# Fitting a minibinder to an AMIN-like domain

The surface this minibinder covers is a patch of strands and flanking loops on an AMIN-like domain-containing protein from Kocuria. It mixes aromatic and aliphatic side chains with charged groups and exposed backbone.

The target sequence: MQKVLAWVSAAGLALGPALLAPTAAAAAPGCSTDWGTEAEYQAPSMVPHETAHPLSVRAGQDECWDRLVVELEGDFQGYVVGYVDELRGIGSGLPIPSRGDAALAISFEAQAYGELDGTDFRIFYGPHDADEVWDVSGFRAFRQVLWQGSFEGRTAMGLGVREELPFRVLVLDGPDDWTRLVVDIAHAP

The starting binder, 63 residues long: MLTIPLAELRAMTVDEIVELLAKAVPPGMFFIEGLPVKDDDGDEVTLIVTIDRDGEATPELRH

Here is the predicted structure of the unmutated complex.
Amino acid sequence: MQKVLAWVSAAGLALGPALLAPTAAAAAPGCSTDWGTEAEYQAPSMVPHETAHPLSVRAGQDECWDRLVVELEGDFQGYVVGYVDELRGIGSGLPIPSRGDAALAISFEAQAYGELDGTDFRIFYGPHDADEVWDVSGFRAFRQVLWQGSFEGRTAMGLGVREELPFRVLVLDGPDDWTRLVVDIAHAP
Amino acid sequence: MLTIPLAELRAMTVDEIVELLAKAVPPGMFFIEGLPVKDDDGDEVTLIVTIDRDGEATPELRH
């Protein structure tokens, strides 16, 4: 009487990982921001000496975009907003470094300074720090708000942006005779 | 908003005007300011001041 033990080879490569794809992309908040990344512009005034002047700059977050608002006294027409390889100083042409992987240049027909009726020299608006016009730490798209300068009837500003995201430009009526130039940058492509 | 009466600027020397503007004007203002001023010889000239993005003032006198 002899016990024959057959040996069992279990060739179980049994732990096929459930490949949990680790990229649950954080779900976009259900935003519909079907905007482009191409430059947005409006033709300059036939009378380039419009009386529009910047009065304030602010930035804020919404559920689906970051928003820059320039409040202006008076009505203006000409603007150019577009992604650029680098920001440059208005008048100087010198490069301006910016945070983020993209830079959005914003130029509009308004001057931050000027004479009032030839009796007074006036500054309507200017930042304390040209590199930090508004604190955007914790913003989803904005990385920096910059002042490029005011020169020859134009003002230029810049946004350091996380990446080349869709944007839009709005011109809205404000209270009284004020106008708002609005630049929105979507949080997601 | 900052307002400076032109009459006060006209009562100053060029150096006084430049010093005032350097302290009072925000960065990034490229001025074409046609201020009629007197030079050191008493001749009327035009003063232009630029305030760069670092807040540095650069005066220029033109005839």

Every structure here, and every verdict on whether binding rises, falls or holds, is computed rather than measured.

At the start, binder L2 and I4 form backbone hydrogen bonds with target I123 and F121. Binder L6 rests against target E115 and G118 to D120, while binder R53 makes a salt bridge with target D131. Any residue numbered above 63 belongs to the target.

## The paired strands and neighboring loops

Should the T3->S/P5->L/M29->F variant bind worse than the starting design? Yes, it is predicted to bind worse, so the start is kept. Binder F29 gains packing on target I96 and a backbone hydrogen bond to W147, but S3 only grazes D120, where threonine packed. L5 is as peripheral as the proline was. Losing threonine's methyl group may matter, though the mutations cannot be separated.

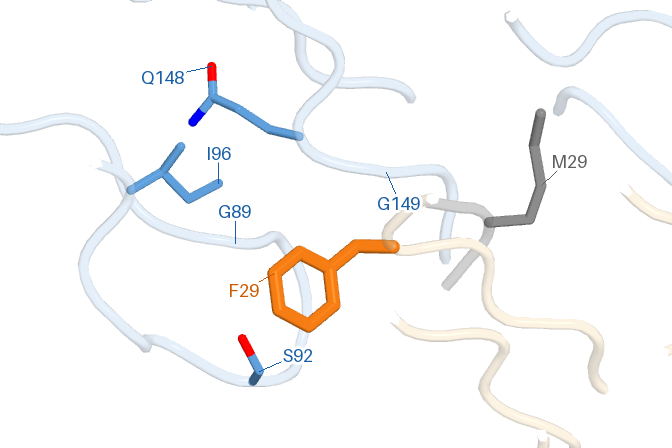
M29->F near target S92, I96 and Q148, with the old binder laid onto the new pose, the old side chain gray, the new one orange and target residues blue. Here and below, any dashes link polar atoms that lie close in one sampled model; the text goes by what most predictions agree on, which may be fewer bonds.

Is T3->W/I4->L/G28->I a poorer binder than the start? Yes, a far poorer one in the prediction, and it is dropped. Binder W3 reaches target L116 and R122, and L4 adds packing on F121. I28 lies against G126 to H128 but lacks glycine's backbone hydrogen bond to W147. A branched residue may strain this loop, whatever contacts it adds.

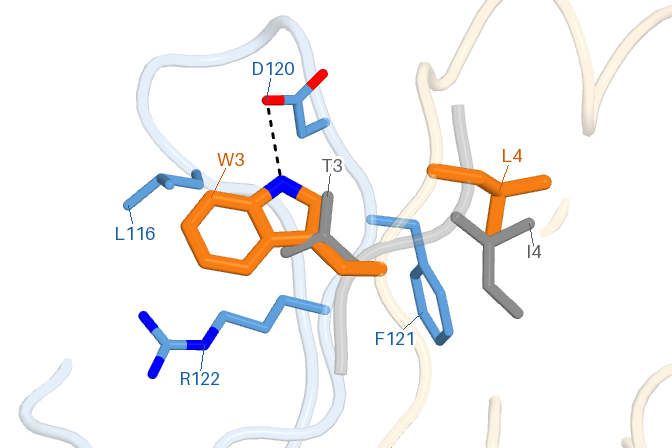
T3->W/I4->L beside target L116, D120, F121 and R122.

What does L2->F/G34->I do to binding? It improves predicted binding, giving a new best design so far. Binder F2 keeps the backbone bond and packing with target I123 and also reaches F121, plausibly because a ring covers more of this nonpolar pair. I34 makes no steady target contact here, though it could help the binder's own strand. Elsewhere, binder P26 gains target P127, and binder F30 gains I90 and G149.

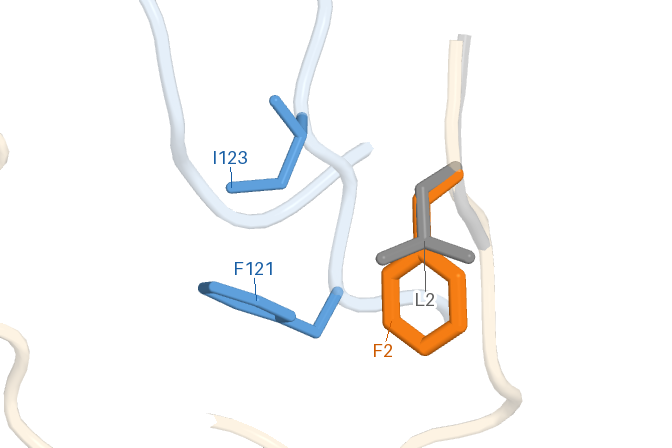
L2->F beside target F121 and I123.

## The surface around target Y113 and F151

Does I4->V/F30->Y/R53->Q make this a better or a worse binder? A much worse one, by the computation, so it is set aside. Binder V4 does what isoleucine did. Y30, however, loses packing on target I90, G149 and F151 and backbone bonds to Y113 and S150. Neutral Q53 gives up the D131 salt bridge and hydrogen bonds to the backbone of A130 and W147. Either loss could explain the drop.

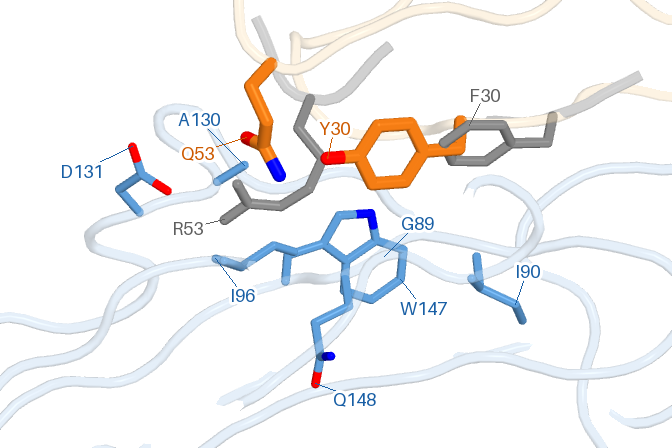
F30->Y/R53->Q among target I90, I96, A130, D131 and W147.

Is F30->G/F31->W/P36->K an upgrade? Yes, a predicted upgrade, and all three mutations carry forward. Binder G30 surrenders phenylalanine's contacts, but W31 keeps target F151 and adds G91, S92 and a backbone hydrogen bond to Y113. Binder M29 and E33 gain backbone bonds to W147 and Y113, respectively, while K36 stays clear of the target. Perhaps flexible glycine lets the segment resettle around the larger ring.

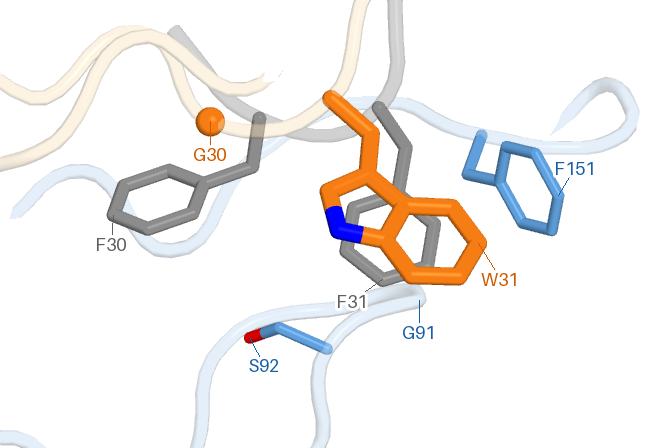
F30->G/F31->W near target G91, S92 and F151, with the old binder laid onto the new pose.

## The binder's first helix and nearby strands

Should we expect M1->S/E8->K/T50->E to bind worse than the best design so far? No, it is expected to bind better, and it takes over that role. Binder S1 packs on target F124, which methionine only brushed. E50 just skims S92, and K8 has no lasting target contact. These small differences do not really explain the gain.

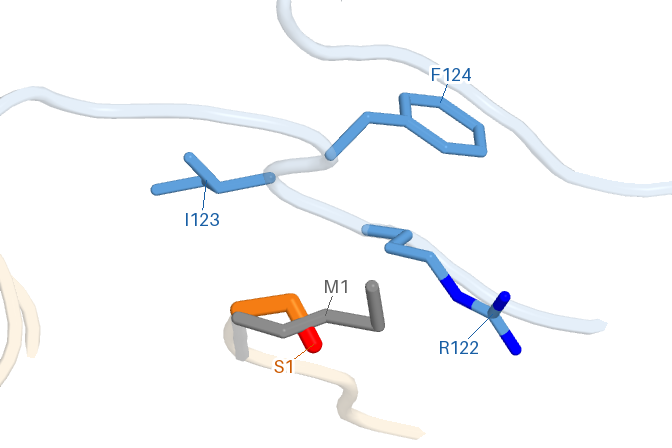
M1->S beside target R122, I123 and F124.

Does I4->R/E33->P/E50->S give a poorer binder? Yes, its modelled binding is far poorer, and it is discarded. Binder R4 retains the backbone bond to target F121, and S50 loses only a faint touch on S92. P33 still packs on Y113 but loses the backbone hydrogen bond to it, along with contact with F151. Proline's missing amide hydrogen is one plausible cause, and a charge near nonpolar F121 is another.

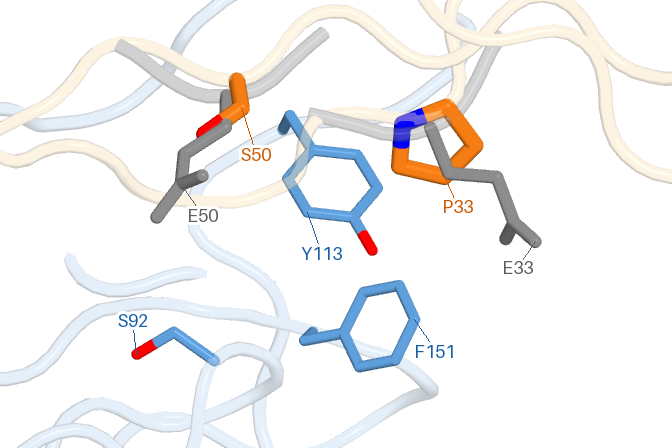
E33->P/E50->S with target S92, Y113 and F151.

How does L6->Q/V25->I/G28->A affect binding? It sharply impairs predicted binding and is not kept. Binder L6 was nestled against target E115 and G118 to F121. Q6 keeps the T119 backbone bond and hydrogen-bonds to E115, but packs on E115 alone. I25 gains packing on I123, and A28 a backbone bond to W147, apparently too little to offset the lost leucine packing.

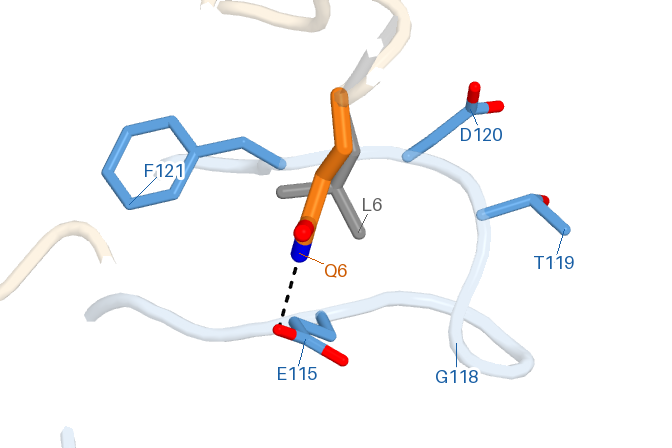
L6->Q against target E115 and G118 to F121.

Would L6->V/W31->S/E33->F leave the binder better or worse? Far worse, the prediction says, so the best design so far stands. The replaced residues held both the target's E115 to F121 stretch and the area around Y113 and F151. The variant cannot be placed reliably on the target, so its new contacts are unknown.

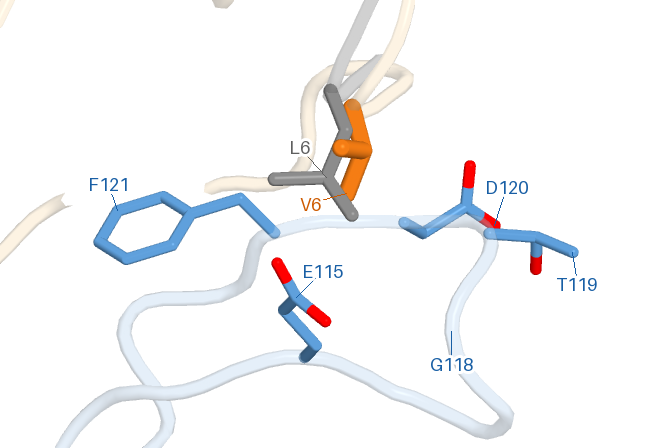
L6->V with target E115 and G118 to F121.

Is T3->D/L9->M/I32->T a step up? No, it is a large predicted step down and is left behind. Binder D3 forms a salt bridge with target R122 but also sits near the like charge of D120, whereas neutral threonine suited both. M9 still contacts F121, and T32 both Y113 and F121. Charge repulsion and a more polar partner for those rings may each contribute.

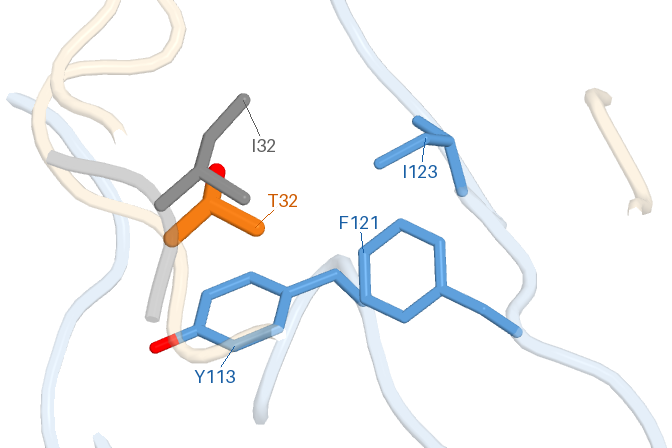
I32->T beside target Y113, F121 and I123.

## The binder's second strand and the contacts around it

Ought W31->P/R53->K/R62->H to bind worse than the best design so far? No, it is predicted to bind about the same, though it is not adopted. Binder P31 loses the Y113 hydrogen bond yet packs on target I90, G91 and F151. K53 preserves the D131 salt bridge without arginine's hydrogen bonds to the target backbone, and H62 loses only a glancing contact. Packing at 31 and positive charge at 53 may matter more than the exact residues.

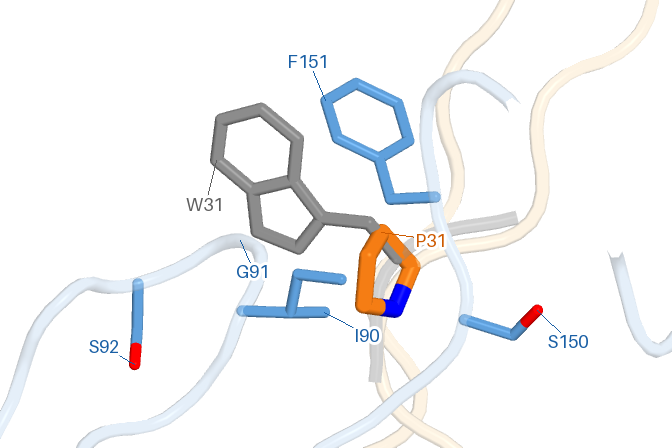
W31->P near target I90, G91, S92 and F151.

Is T3->V/P27->G/W31->G a poorer binder? Yes, it is computed to be poorer, and it is passed over. Binder V3 packs on target D120 and R122 but lacks threonine's hydrogen bond to R122. G27 gains a backbone bond with P127. G31 keeps its backbone bond to Y113 but has no side chain for G91, S92 or F151, which suggests that this bond cannot stand in for packing.

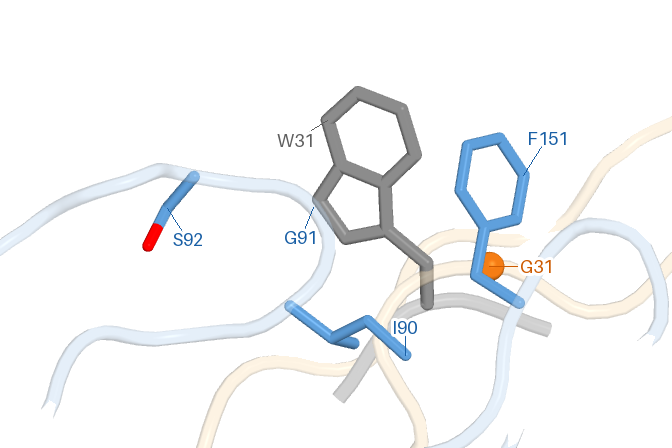
W31->G near target I90, G91, S92 and F151.

What about M29->I/W31->A/R53->E and binding? Predicted binding falls steeply, and nothing carries forward. Binder I29 keeps the backbone bond to target W147, but small A31 scarcely reaches the target. E53 puts a negative charge beside D131, turning an attraction into a likely repulsion. The packing loss and the charge reversal probably share the cost.

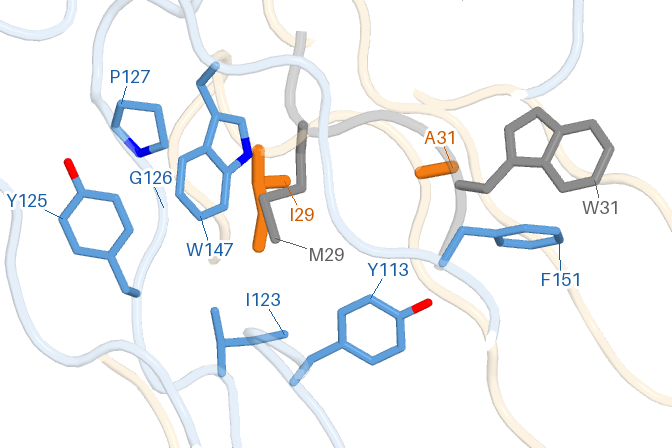
M29->I/W31->A among target Y113, I123, G126, W147 and F151.

Does W31->S/E33->F turn this into a better or a worse binder? A far worse one in the model, so it too is dropped. Binder W31 and E33 both engaged target Y113 and F151, and without them no trustworthy pose emerges. This pair is therefore damaging even without the earlier L6->V, although the share of each mutation is unknown.

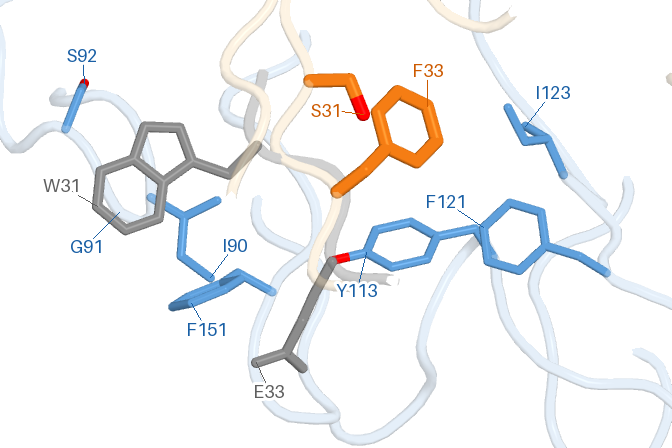
W31->S/E33->F near target G91, S92, Y113 and F151, with the variant laid onto the earlier design's pose.

Is M29->P/E33->F/R53->P an upgrade? No, it is a large predicted downgrade and is rejected. Binder P29 loses the backbone bond to target W147, and P53 retains none of arginine's contacts. F33 packs on Y113 and I123, giving up F151 and the Y113 hydrogen bond. The binder also shifts, with W31 leaving G91 and S92, so the effects reach beyond the mutated sites.

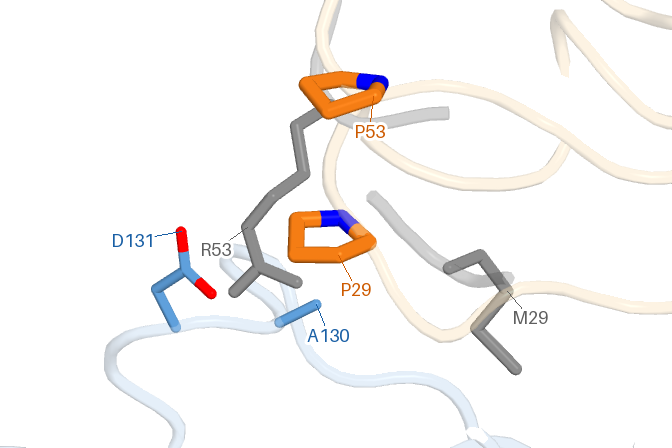
M29->P/R53->P near target A130 and D131, with the old binder laid onto the new pose.

Should L6->Q/I34->V bind worse than the best design so far? Yes, it is predicted to bind far worse and is not retained. Binder V34 still packs on target F121. Q6 packs only on T119, and its backbone bond moves from T119 to D120. Both variants carrying Q6 lose much of leucine's packing, which points to this position without isolating it.

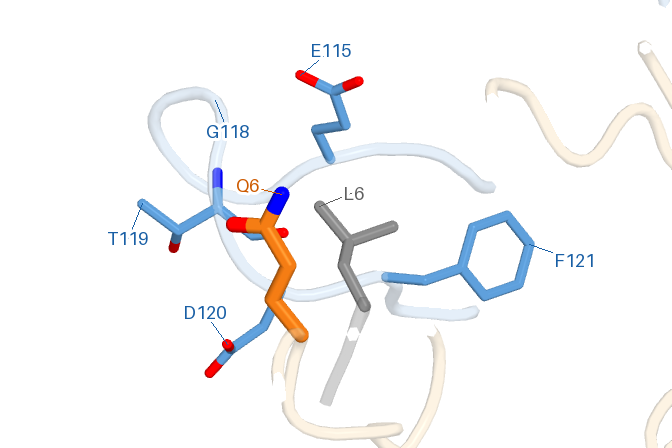
L6->Q beside target E115, T119, D120 and F121.

## The interface as a whole

The best design overall combines L2->F/G34->I, F30->G/F31->W/P36->K and M1->S/E8->K/T50->E. It is predicted to bind far better than the start, with a confidently modelled interface.

Its sequence: SFTIPLAKLRAMTVDEIVELLAKAVPPGMGWIEILKVKDDDGDEVTLIVEIDRDGEATPELRH

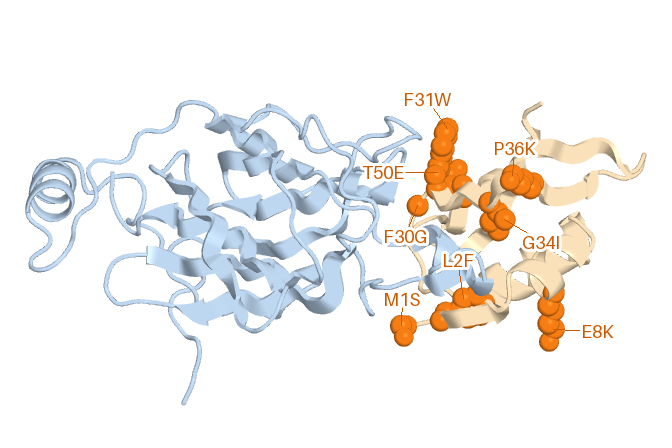
The whole final complex, with the target pale blue, the binder pale orange and the side chains that differ from the start as orange spheres.

What does this target want? Because the mutations come in groups, each preference is an inference. The predictions favor a binder strand whose positions 2 and 4 pair with the backbone of target I123 and F121, with an aromatic ring at 2 and a neutral threonine at 3 between D120 and R122. They favor leucine at binder position 6, and nonpolar residues at 9, 32 and 34 around target F121.

Further along, they favor backbone hydrogen bonds from binder 29 to target W147 and from binder 33 to Y113. Position 31 does best with a side chain that packs on G91 and F151, as tryptophan and proline do in the later variants, and position 53 with a positive charge facing D131.

The predictions argue against glutamine at 6, glycine, alanine or serine at 31, proline at 29, proline or phenylalanine at 33, an acid at 3, and a neutral or acidic residue at 53.